# Designing an antibody Fv against a Cloacibacillus phage tail protein

A surface made largely of loops, rich in glycine and small polar residues, poses an awkward chemical problem: a binder must displace water from it while finding few large side chains to grip. Such was the site on this phage tail protein from Cloacibacillus.

Target sequence, possibly a single domain: MSYGTLRLPGGGQQVVSGEIGEYVYLAHDTVPVHCLACNGAAVSRLVYAKLFAKIGTRYGTGDGATTFNLPDARGVVSRGVDNGRGLDPDRVLGSYQEDAIRNITGKIEFRPSDSEIDCIFGEASDVFLGNKGTGVGQAGSGYKVVGLSKMTDKVTFDASRVVPIAEENRMKNLAVFVCIVYE

Starting Fv: VH: EVQLVESGGGVVQPGRSLRLSCAASGFTFSRNEMHWVRQAPGKGLEWVAVINYDGSPKYYADSVKGRFTISRDNSKSTLYLQMNNLRAEDTAVYYCARFGADKRGGSGDPIPLEFYWGQGTLVTVSS VL: QSVLTQPPSVSAAPGQKVTISCSGSSSLSEYFSASWYQQLPGTAPKLLIYDNTKRPSGIPDRFSGSKSGTSATLGITGLQTGDEADYYCGTIDISKRAYVFGGGTKLTVL

The predicted pose of the binder on its target:
């Protein structure tokens, strides 16, 4: 079944599909009537000519002659094309975009003294893991400070200590079954 | 090795019906769109109909729309053309054909260029 | 209002080159993709060229195809008497959701 029917004057009905080229997001896994699953498949230009007239080869040329590719919406989210708003400049309709994060920068500075102390960290917490070293420092006045090498002398950064991690950045999401209307 | 063999042609009177069959072998019939093409004696080729690999959608030339029905039985690797209300101008050799077919479902296999025609079956509509 | 127009006949001597035109109507889209078919007398048609320029396996390179806009051309060099046949162009007419053939061109080798 398509998306609905319209009651016509005189008591008739017309089956109303969605707009050709419209995405349909489903909570079930049955492909609706007049739809195709958005799995990147190469499909016939003749059989699906109305869809082809709307999307052309935007998502792939198929065999170059008799087929064209559907969008592949599996595992990705939709984002409105920018159209000059500036949140996603020059974004081309139908283009794919990998995940990313904003740059994170920072620095750690310590003030060396002329008195012999090389240890900078007493404790590390949260995302930072402190480790104790066994090194021996030498101060600029030429004598050694013994025993302080048991203090934390390096720090590791590990986001998994405070946030969930995965192989890619992602928001909380629900998987939907994505189809496209062809008629 | 690919074979398309049409059958069911013959001589019929106007207004009558015929059903053509096309037995397919040597390729994966259920993954290919199929066509009927006809050629009137001494004339050129005329496309008649197409059916998708799974039976839908179907499209017809305007000259046969409403009178002819294309269908398929993938379990028998057979294509059909039901021709109703036949007219004299339907007289032709009818070819079963496979055009550059599409593989639905995102298969990684190359789409083969296997453009095959059957030998044709003659349909003559005359009184 | 033929969608594809071919000359009804062409002729040339053995060994010569011939071209066969296929003029598409303005209703065809930018995705125009022509195929060419050879029909020897008394036989079913055979694909010579697809996607304007590509040859299937087993078709000699003396058969060539080209495209300009919605028009296509079949070229045959080194003509042989066995090339005497009818030649058809064909394409998908997306706007009509139909496949269409040209009227055919009879090649005579004299």
């Amino acid at each position: 079944m398509s998306y609905g029917t319209l009651r016509l004057p005189g008591g008739g009905q017309q089956v109303v599909s969605g707009e050709i080229g419209e995405y349909v997001y489903l909570a079930h896994d049955t492909v609706p009537v007049h739809c195709l699953a958005c799995n990147g498949a190469a499909v016939s230009r003749l059989v699906y000519a109305k869809l082809f007239a709307k999307i052309g080869t935007r998502y792939g040329t198929g065999d170059g002659a008799t087929t064209f590719n559907l969008p592949d919406a599996r595992g990705v989210v939709s984002r409105g094309v920018d159209n000059g708003r500036g949140l996603d400049p020059d974004r081309v309709l139908g283009s794919y975009q990998e995940d990313a994060i904003r740059n994170i920068t920072g620095k750690i500075e310590f003030r060396p003294s002329d008195s012999e102390i090389d240890c900078i960290f007493g404790e590390a917490s949260d995302v930072f893991l402190g480790n104790k070293g066994t090194g021996v420092g030498q101060a600029g006045s030429g004598y050694k400070v013994v025993g302080l090498s048991k203090m934390t002398d390096k720090v590791t950064f590990d986001a998994s200590r405070v946030v969930p991690i995965a192989e890619e950045n992602r928001m909380k999401n629900l998987a939907v079954f994505v189809c496209i209307v062809y008629e | 090795e690919v074979q398309l063999v049409e059958s069911g042609g013959g001589v019929v009177q106007p207004g009558r019906s015929l059903r053509l069959s096309c037995a397919a072998s040597g390729f994966t019939f259920s993954r290919n769109e199929m066509h009927w093409v006809r050629q009137a004696p001494g004339k050129g080729l005329e496309w008649v109909a197409v059916i998708n690999y799974d039976g839908s959608p179907k499209y017809y030339a305007d000259s046969v729309k409403g009178r002819f029905t294309i269908s398929r039985d993938n379990s028998k690797s057979t294509l059909y053309l039901q021709m109703n209300n036949l007219r004299a101008e339907d007289t032709a050799v009818y070819y079963c054909a496979r055009f550059g077919a599409d593989k639905r479902g995102g298969s990684g296999d190359p789409i083969p260029l296997e453009f095959y025609w059957g030998q044709g079956t003659l349909v003559t509509v005359s009184s | 209002q033929s969608v594809l127009t071919q000359p009804p006949s062409v002729s040339a001597a053995p060994g010569q080159k011939v071209t066969i035109s296929c003029s598409g109507s303005s209703s065809l889209s930018e995705y125009f993709s022509a195929s060419w078919y050879q029909q020897l007398p008394g036989t079913a048609p055979k694909l010579l060229i697809y996607d304007n320029t590509k040859r299937p396996s087993g078709i000699p390179d003396r058969f060539s195809g080209s495209k300009s806009g919605t028009s296509a051309t079949l070229g045959i060099t080194g003509l042989q008497t066995g090339d005497e046949a009818d030649y058809y162009c064909g394409t998908i007419d997306i706007s009509k959701r139909a496949y269409v053939f040209g009227g055919g061109t009879k090649l005579t080798v004299l």

All structures and binding effects here were predicted by a model, and none was measured. Binder residues are marked VH or VL and numbered sequentially along each chain. The parent sequence means the best design at the time.

## 1. VH N52→F/D102→I

Hydrophobic side chains replaced an amide in CDR-H2 and an acid in CDR-H3. The starting Fv had no reliable docking geometry, so its contacts were unknown. With these mutations, predicted association seemed to deteriorate. The variant could not be placed reliably either and was dropped.

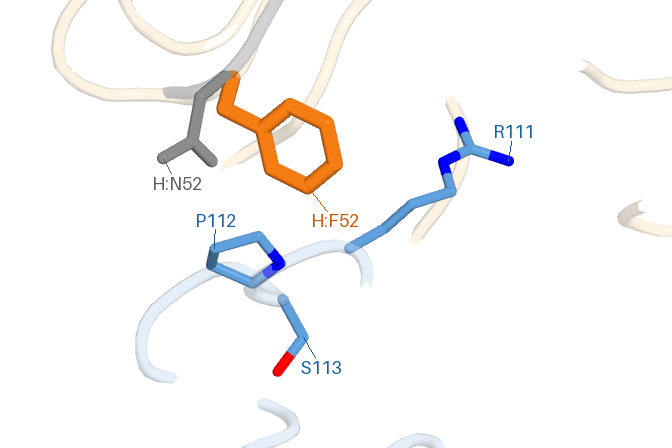
VH N52→F near target R111, P112 and S113, with the old binder overlaid on the new pose (old side chain gray, new orange, target residues blue). These views use one predicted model apiece and draw its polar contacts as dashes; the text follows the consensus of the predictions, so the two can differ.

## 2. VH P57→G/VL S33→D

This variant exchanged a rigid CDR-H2 proline for flexible glycine and made a CDR-L1 serine acidic. In the model, the change seemed to hurt. No dependable interface emerged to explain why, and the parent sequence stood.

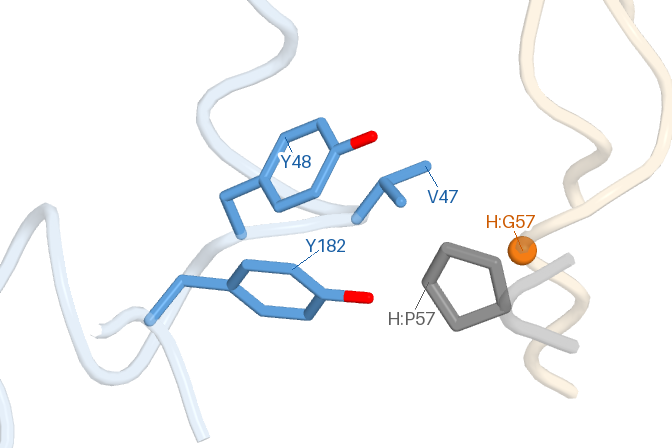
VH P57→G beside target V47, Y48 and Y182.

## 3. VH N52→V/VL I92→Y

The CDR-H2 asparagine became valine, and a CDR-L3 isoleucine became a larger aromatic residue. For this variant, predicted affinity fell relative to the parent sequence. Its placement was uncertain, and neither mutation was kept.

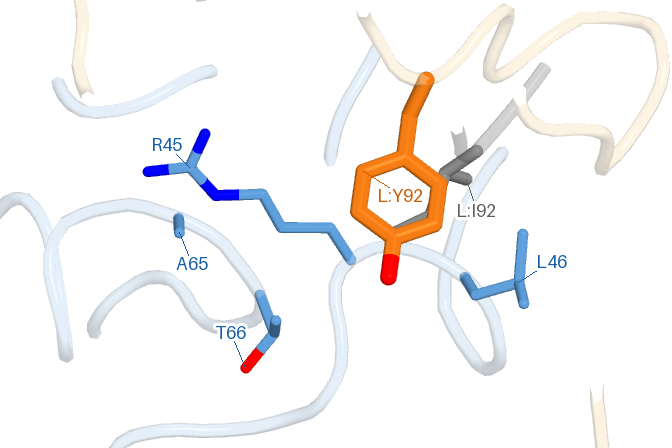
VL I92→Y with target R45, L46, A65 and T66.

## 4. VL I94→D

A single mutation put a carboxylate in place of a hydrophobic CDR-L3 side chain. With it, the prediction suggested, the binder might well bind less avidly, so isoleucine stayed. Losing nonpolar surface may have been the cost, though no trustworthy complex supported that inference.

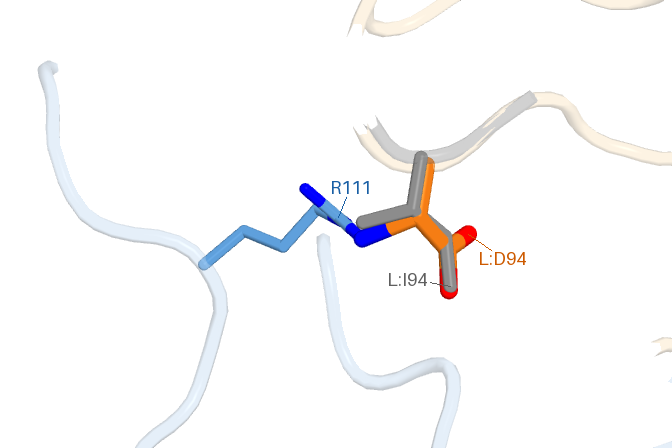
VL I94→D near target R111, with the old binder overlaid on the new pose.

## 5. VL S33→D/D51→E

Aspartate at VL 33 was paired with a longer acid in CDR-L2. According to the prediction, this variant bound worse than the parent sequence, and it was discarded with its docking unresolved. VL S33→D had now appeared in two losing variants, but never alone.

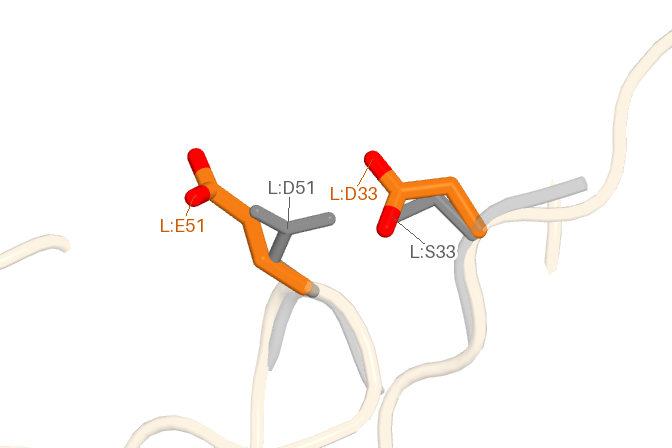
VL S33→D/D51→E, with the old binder overlaid on the new pose and no target residue close enough to draw.

## 6. VL Y31→S/D51→H/A98→F

CDR-L1 lost an aromatic ring, CDR-L3 gained one, and the CDR-L2 acid became histidine. Computationally, this binder compared unfavorably with the parent sequence and was set aside. There were no credible contacts from which to assign a cause.

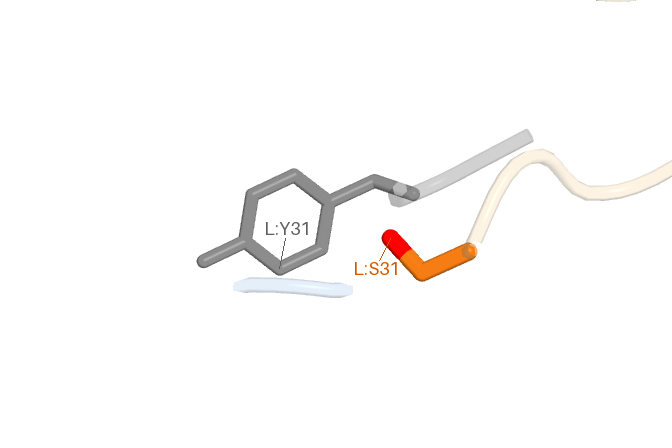
VL Y31→S, with the old binder overlaid on the new pose and no target residue within drawing range.

## 7. VH V50→Y/VH G106→L/VL D51→T

Two mutations added bulk to CDR-H2 and CDR-H3, while the third removed a negative charge from CDR-L2. With all three, modelled association seemed to weaken. The binding geometry remained undefined, and the starting Fv remained the parent sequence.

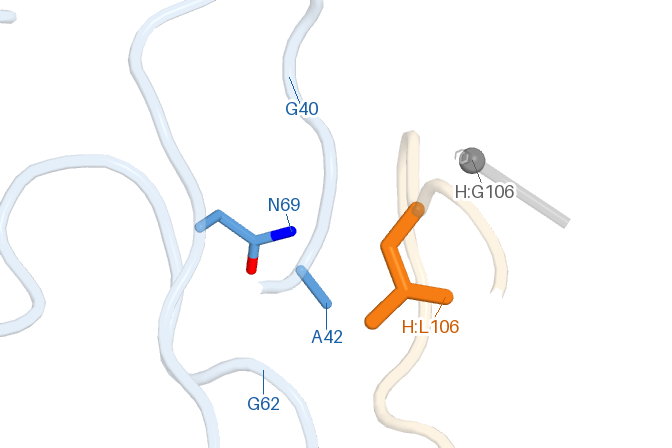
VH G106→L near target G40, A42, G62 and N69, with the old binder overlaid on the new pose.

## 8. VH E33→D/VL I92→R

A CDR-H1 acid was shortened, and a CDR-L3 isoleucine gave way to positively charged arginine. The change seemed to hurt predicted binding, gave no convincing pose and was rejected. Both replacements tried at VL 92 were larger and more polar than isoleucine, a possible liability, although each came with another mutation.

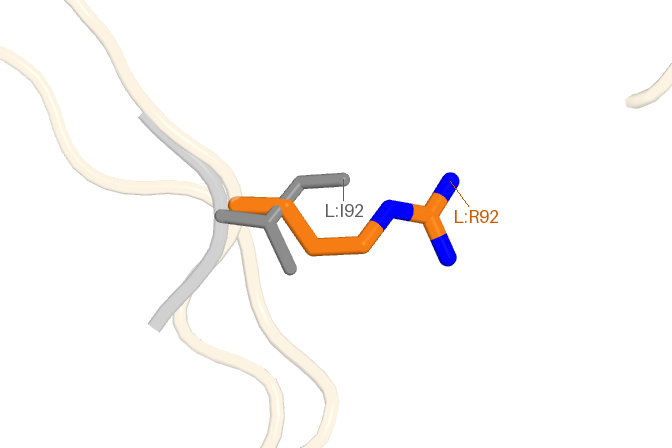
VL I92→R, with the old binder overlaid on the new pose and no target residue near enough to show.

## 9. VH D102→E/VL Y99→V

A CDR-H3 acid grew by one methylene, and a CDR-L3 tyrosine shrank to valine. Neither original residue had assignable contacts. For this variant, predicted affinity rose, and it became the parent sequence.

The complex could now be modelled with confidence. Yet VH E102 made no persistent target contact, and VL V99 only grazed target L46. Removing the tyrosine ring may have made room near that leucine, but the contacts did not establish which mutation mattered.

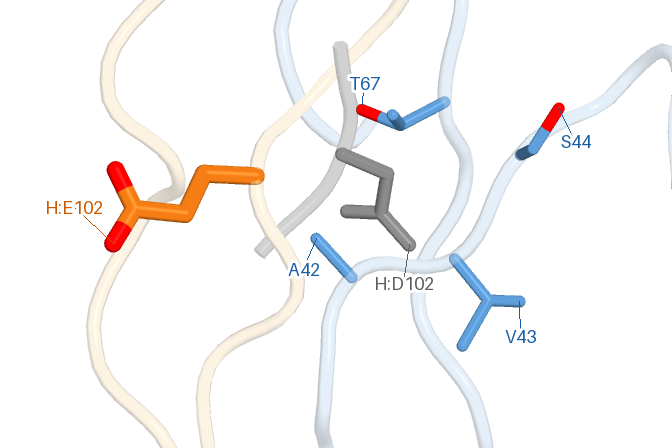
VH D102→E with target A42, V43, S44 and T67.

## 10. VH E33→N/G106→Y

In the parent sequence, VH E33 hydrogen-bonded to target S44, while VH G106 brushed target N39, G40, A41 and R74. With asparagine and tyrosine in their places, the binder was expected to bind far less avidly, and both mutations were rejected.

The well-defined pose disappeared. A shorter, neutral asparagine may have failed to reach the serine, or tyrosine may have crowded a loop that needed glycine. The earlier losing variants containing VH E33→D and VH G106→L fitted these readings without isolating either.

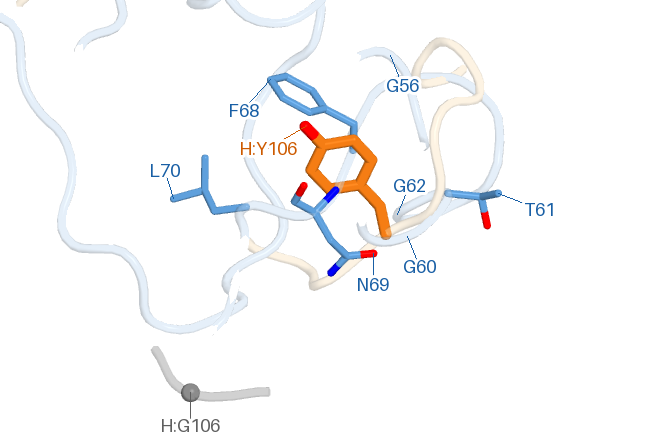
VH G106→Y near target G56, G60, T61, G62 and N69, with the variant overlaid on the earlier design's pose.

## 11. VH K103→N/R104→E

Two basic CDR-H3 residues became an amide and an acid. VH K103 had no stable target partner, and VH R104 lightly touched target A41 and A42. According to the prediction, this variant bound better than the parent sequence, which it replaced.

VH N103 now grazed target A42, VH E104 made no lasting contact, and VL S33 stopped resting against target A65. These contacts did not explain the gain. Reducing the loop's positive charge may have eased its approach near target R74.

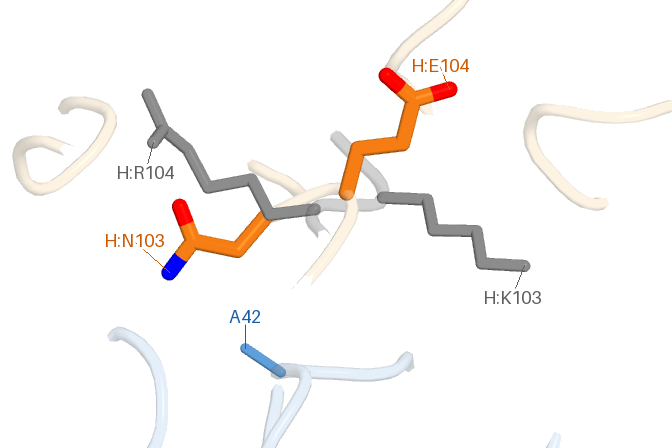
VH K103→N/R104→E beside target A42.

## 12. VH A101→S/G108→P/F115→Q

All three mutations lay in CDR-H3. VH A101 had skimmed target D63 and T66, VH F115 had just reached target T66, and VH G108 had no consistent contact. Computationally, this binder compared favorably with the parent sequence, and all three were carried forward.

VH S101 lay against target D63 and made backbone hydrogen bonds to target D63 and T67. VH P108 brushed target Y59, G60 and N69, while VH Q115 had no steady partner. Nearby, VH N103 gained hydrogen bonds to the backbone of target A42, and VH I111 paired backbone to backbone with target G62. In exchange, VH Y59 lost hydrogen bonds to target E183 and the backbone of target V47, and VL R97 lost its packing against target K50.

Proline may have stiffened the loop in a shape suited to backbone pairing, but no mutation was tested alone.

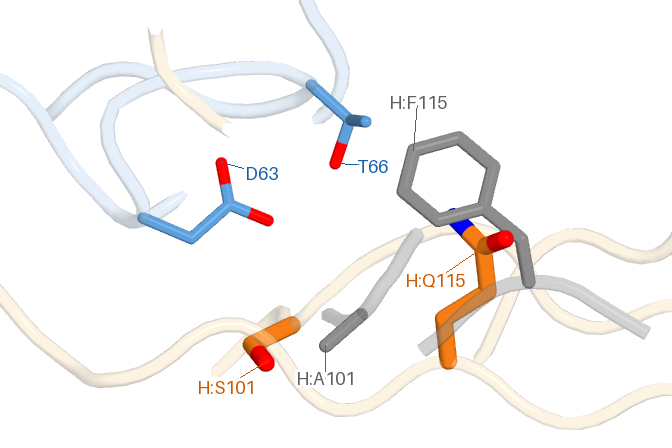
VH A101→S/F115→Q with target D63 and T66.

## 13. VH P57→L

The CDR-H2 proline, which had rested against target V47, became leucine. The change seemed to help predicted binding and was kept.

VH L57 retained that contact and also reached target Y48 and Y182. The longer aliphatic side chain probably buried more nonpolar surface against the two rings. Glycine, present here in an earlier losing variant, offered no such reach.

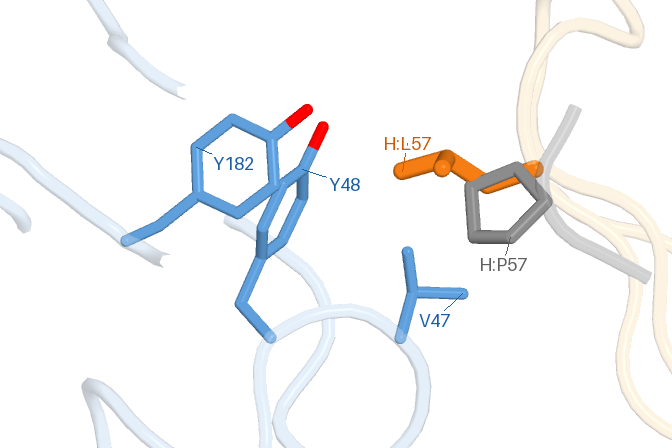
VH P57→L with target V47, Y48 and Y182.

## 14. VH L57→I/VH G100→T/VL D51→H

Before these mutations, VH L57 touched target V47, Y48 and Y182, VH G100 in CDR-H3 grazed target D63 and T66, and VL D51 sat against target G64. For this variant, predicted affinity fell sharply, and the parent sequence was retained.

VH I57 no longer reached target Y48. VH T100 pressed against target T66 and T67, and VL H51 kept the contact with target G64 while adding a hydrogen bond to its backbone. Elsewhere, packing was lost between VH W47 and target L46, VH I111 and target G62, and VL I94 and target A49. Added bulk may have shifted the Fv, gaining local contacts at the expense of the wider fit, though no single mutation could be blamed.

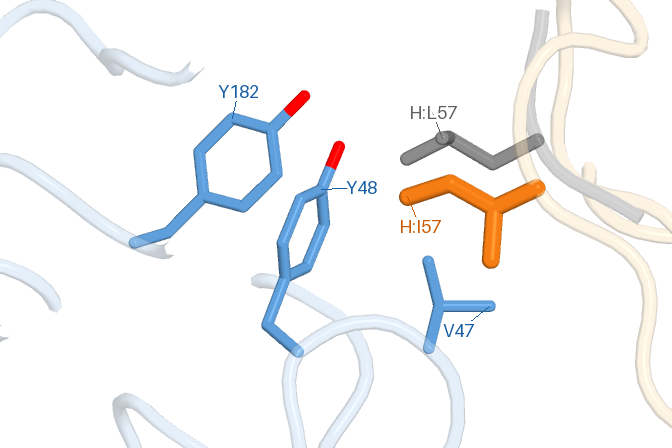
VH L57→I with target V47, Y48 and Y182.

## The final design and what the predictions favored

Variant 13 was the best overall, with a confidently modelled interface and far better predicted binding than the start. It carried VH P57→L/A101→S/D102→E/K103→N/R104→E/G108→P/F115→Q and VL Y99→V.

Final Fv: VH: EVQLVESGGGVVQPGRSLRLSCAASGFTFSRNEMHWVRQAPGKGLEWVAVINYDGSLKYYADSVKGRFTISRDNSKSTLYLQMNNLRAEDTAVYYCARFGSENEGGSPDPIPLEQYWGQGTLVTVSS VL: QSVLTQPPSVSAAPGQKVTISCSGSSSLSEYFSASWYQQLPGTAPKLLIYDNTKRPSGIPDRFSGSKSGTSATLGITGLQTGDEADYYCGTIDISKRAVVFGGGTKLTVL

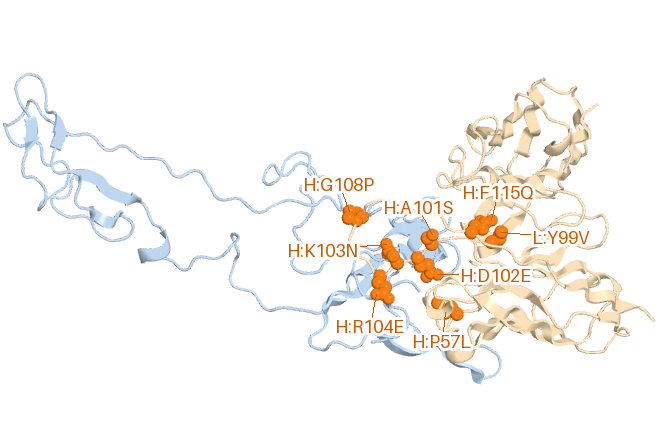
The final complex, with the target pale blue, the binder pale orange and side chains that differ from the start as orange spheres.

The predictions favored largely nonpolar cover around target L46 and V47. VH W47, VH V50 and VL I92 met the leucine, while VH N52, L57 and Y59 met the valine. VL I94 lay against target R45, A49 and F52, and aromatic VL Y31 against target F52, G56 and T57. Only leucine at VH 57 and isoleucine at VL 94 were supported by single mutations.

Along the polar surface, the favored design relied on hydrogen bonds: VH E33 to target S44, and a CDR-H3 that engaged target A42, G62, D63 and T67, largely through backbone, using small polar VH S101 and N103 together with VH I111. VL R97 bonded to the backbone of target V47 but sat near the like charge of target K50, an untested liability.

The predictions argued against an acid at VL 94. More tentatively, because the mutations came in groups, they disfavored shortening VH E33, making VH N52 hydrophobic, enlarging VL I92, replacing VL D51, or adding side chains at VH G100 and G106.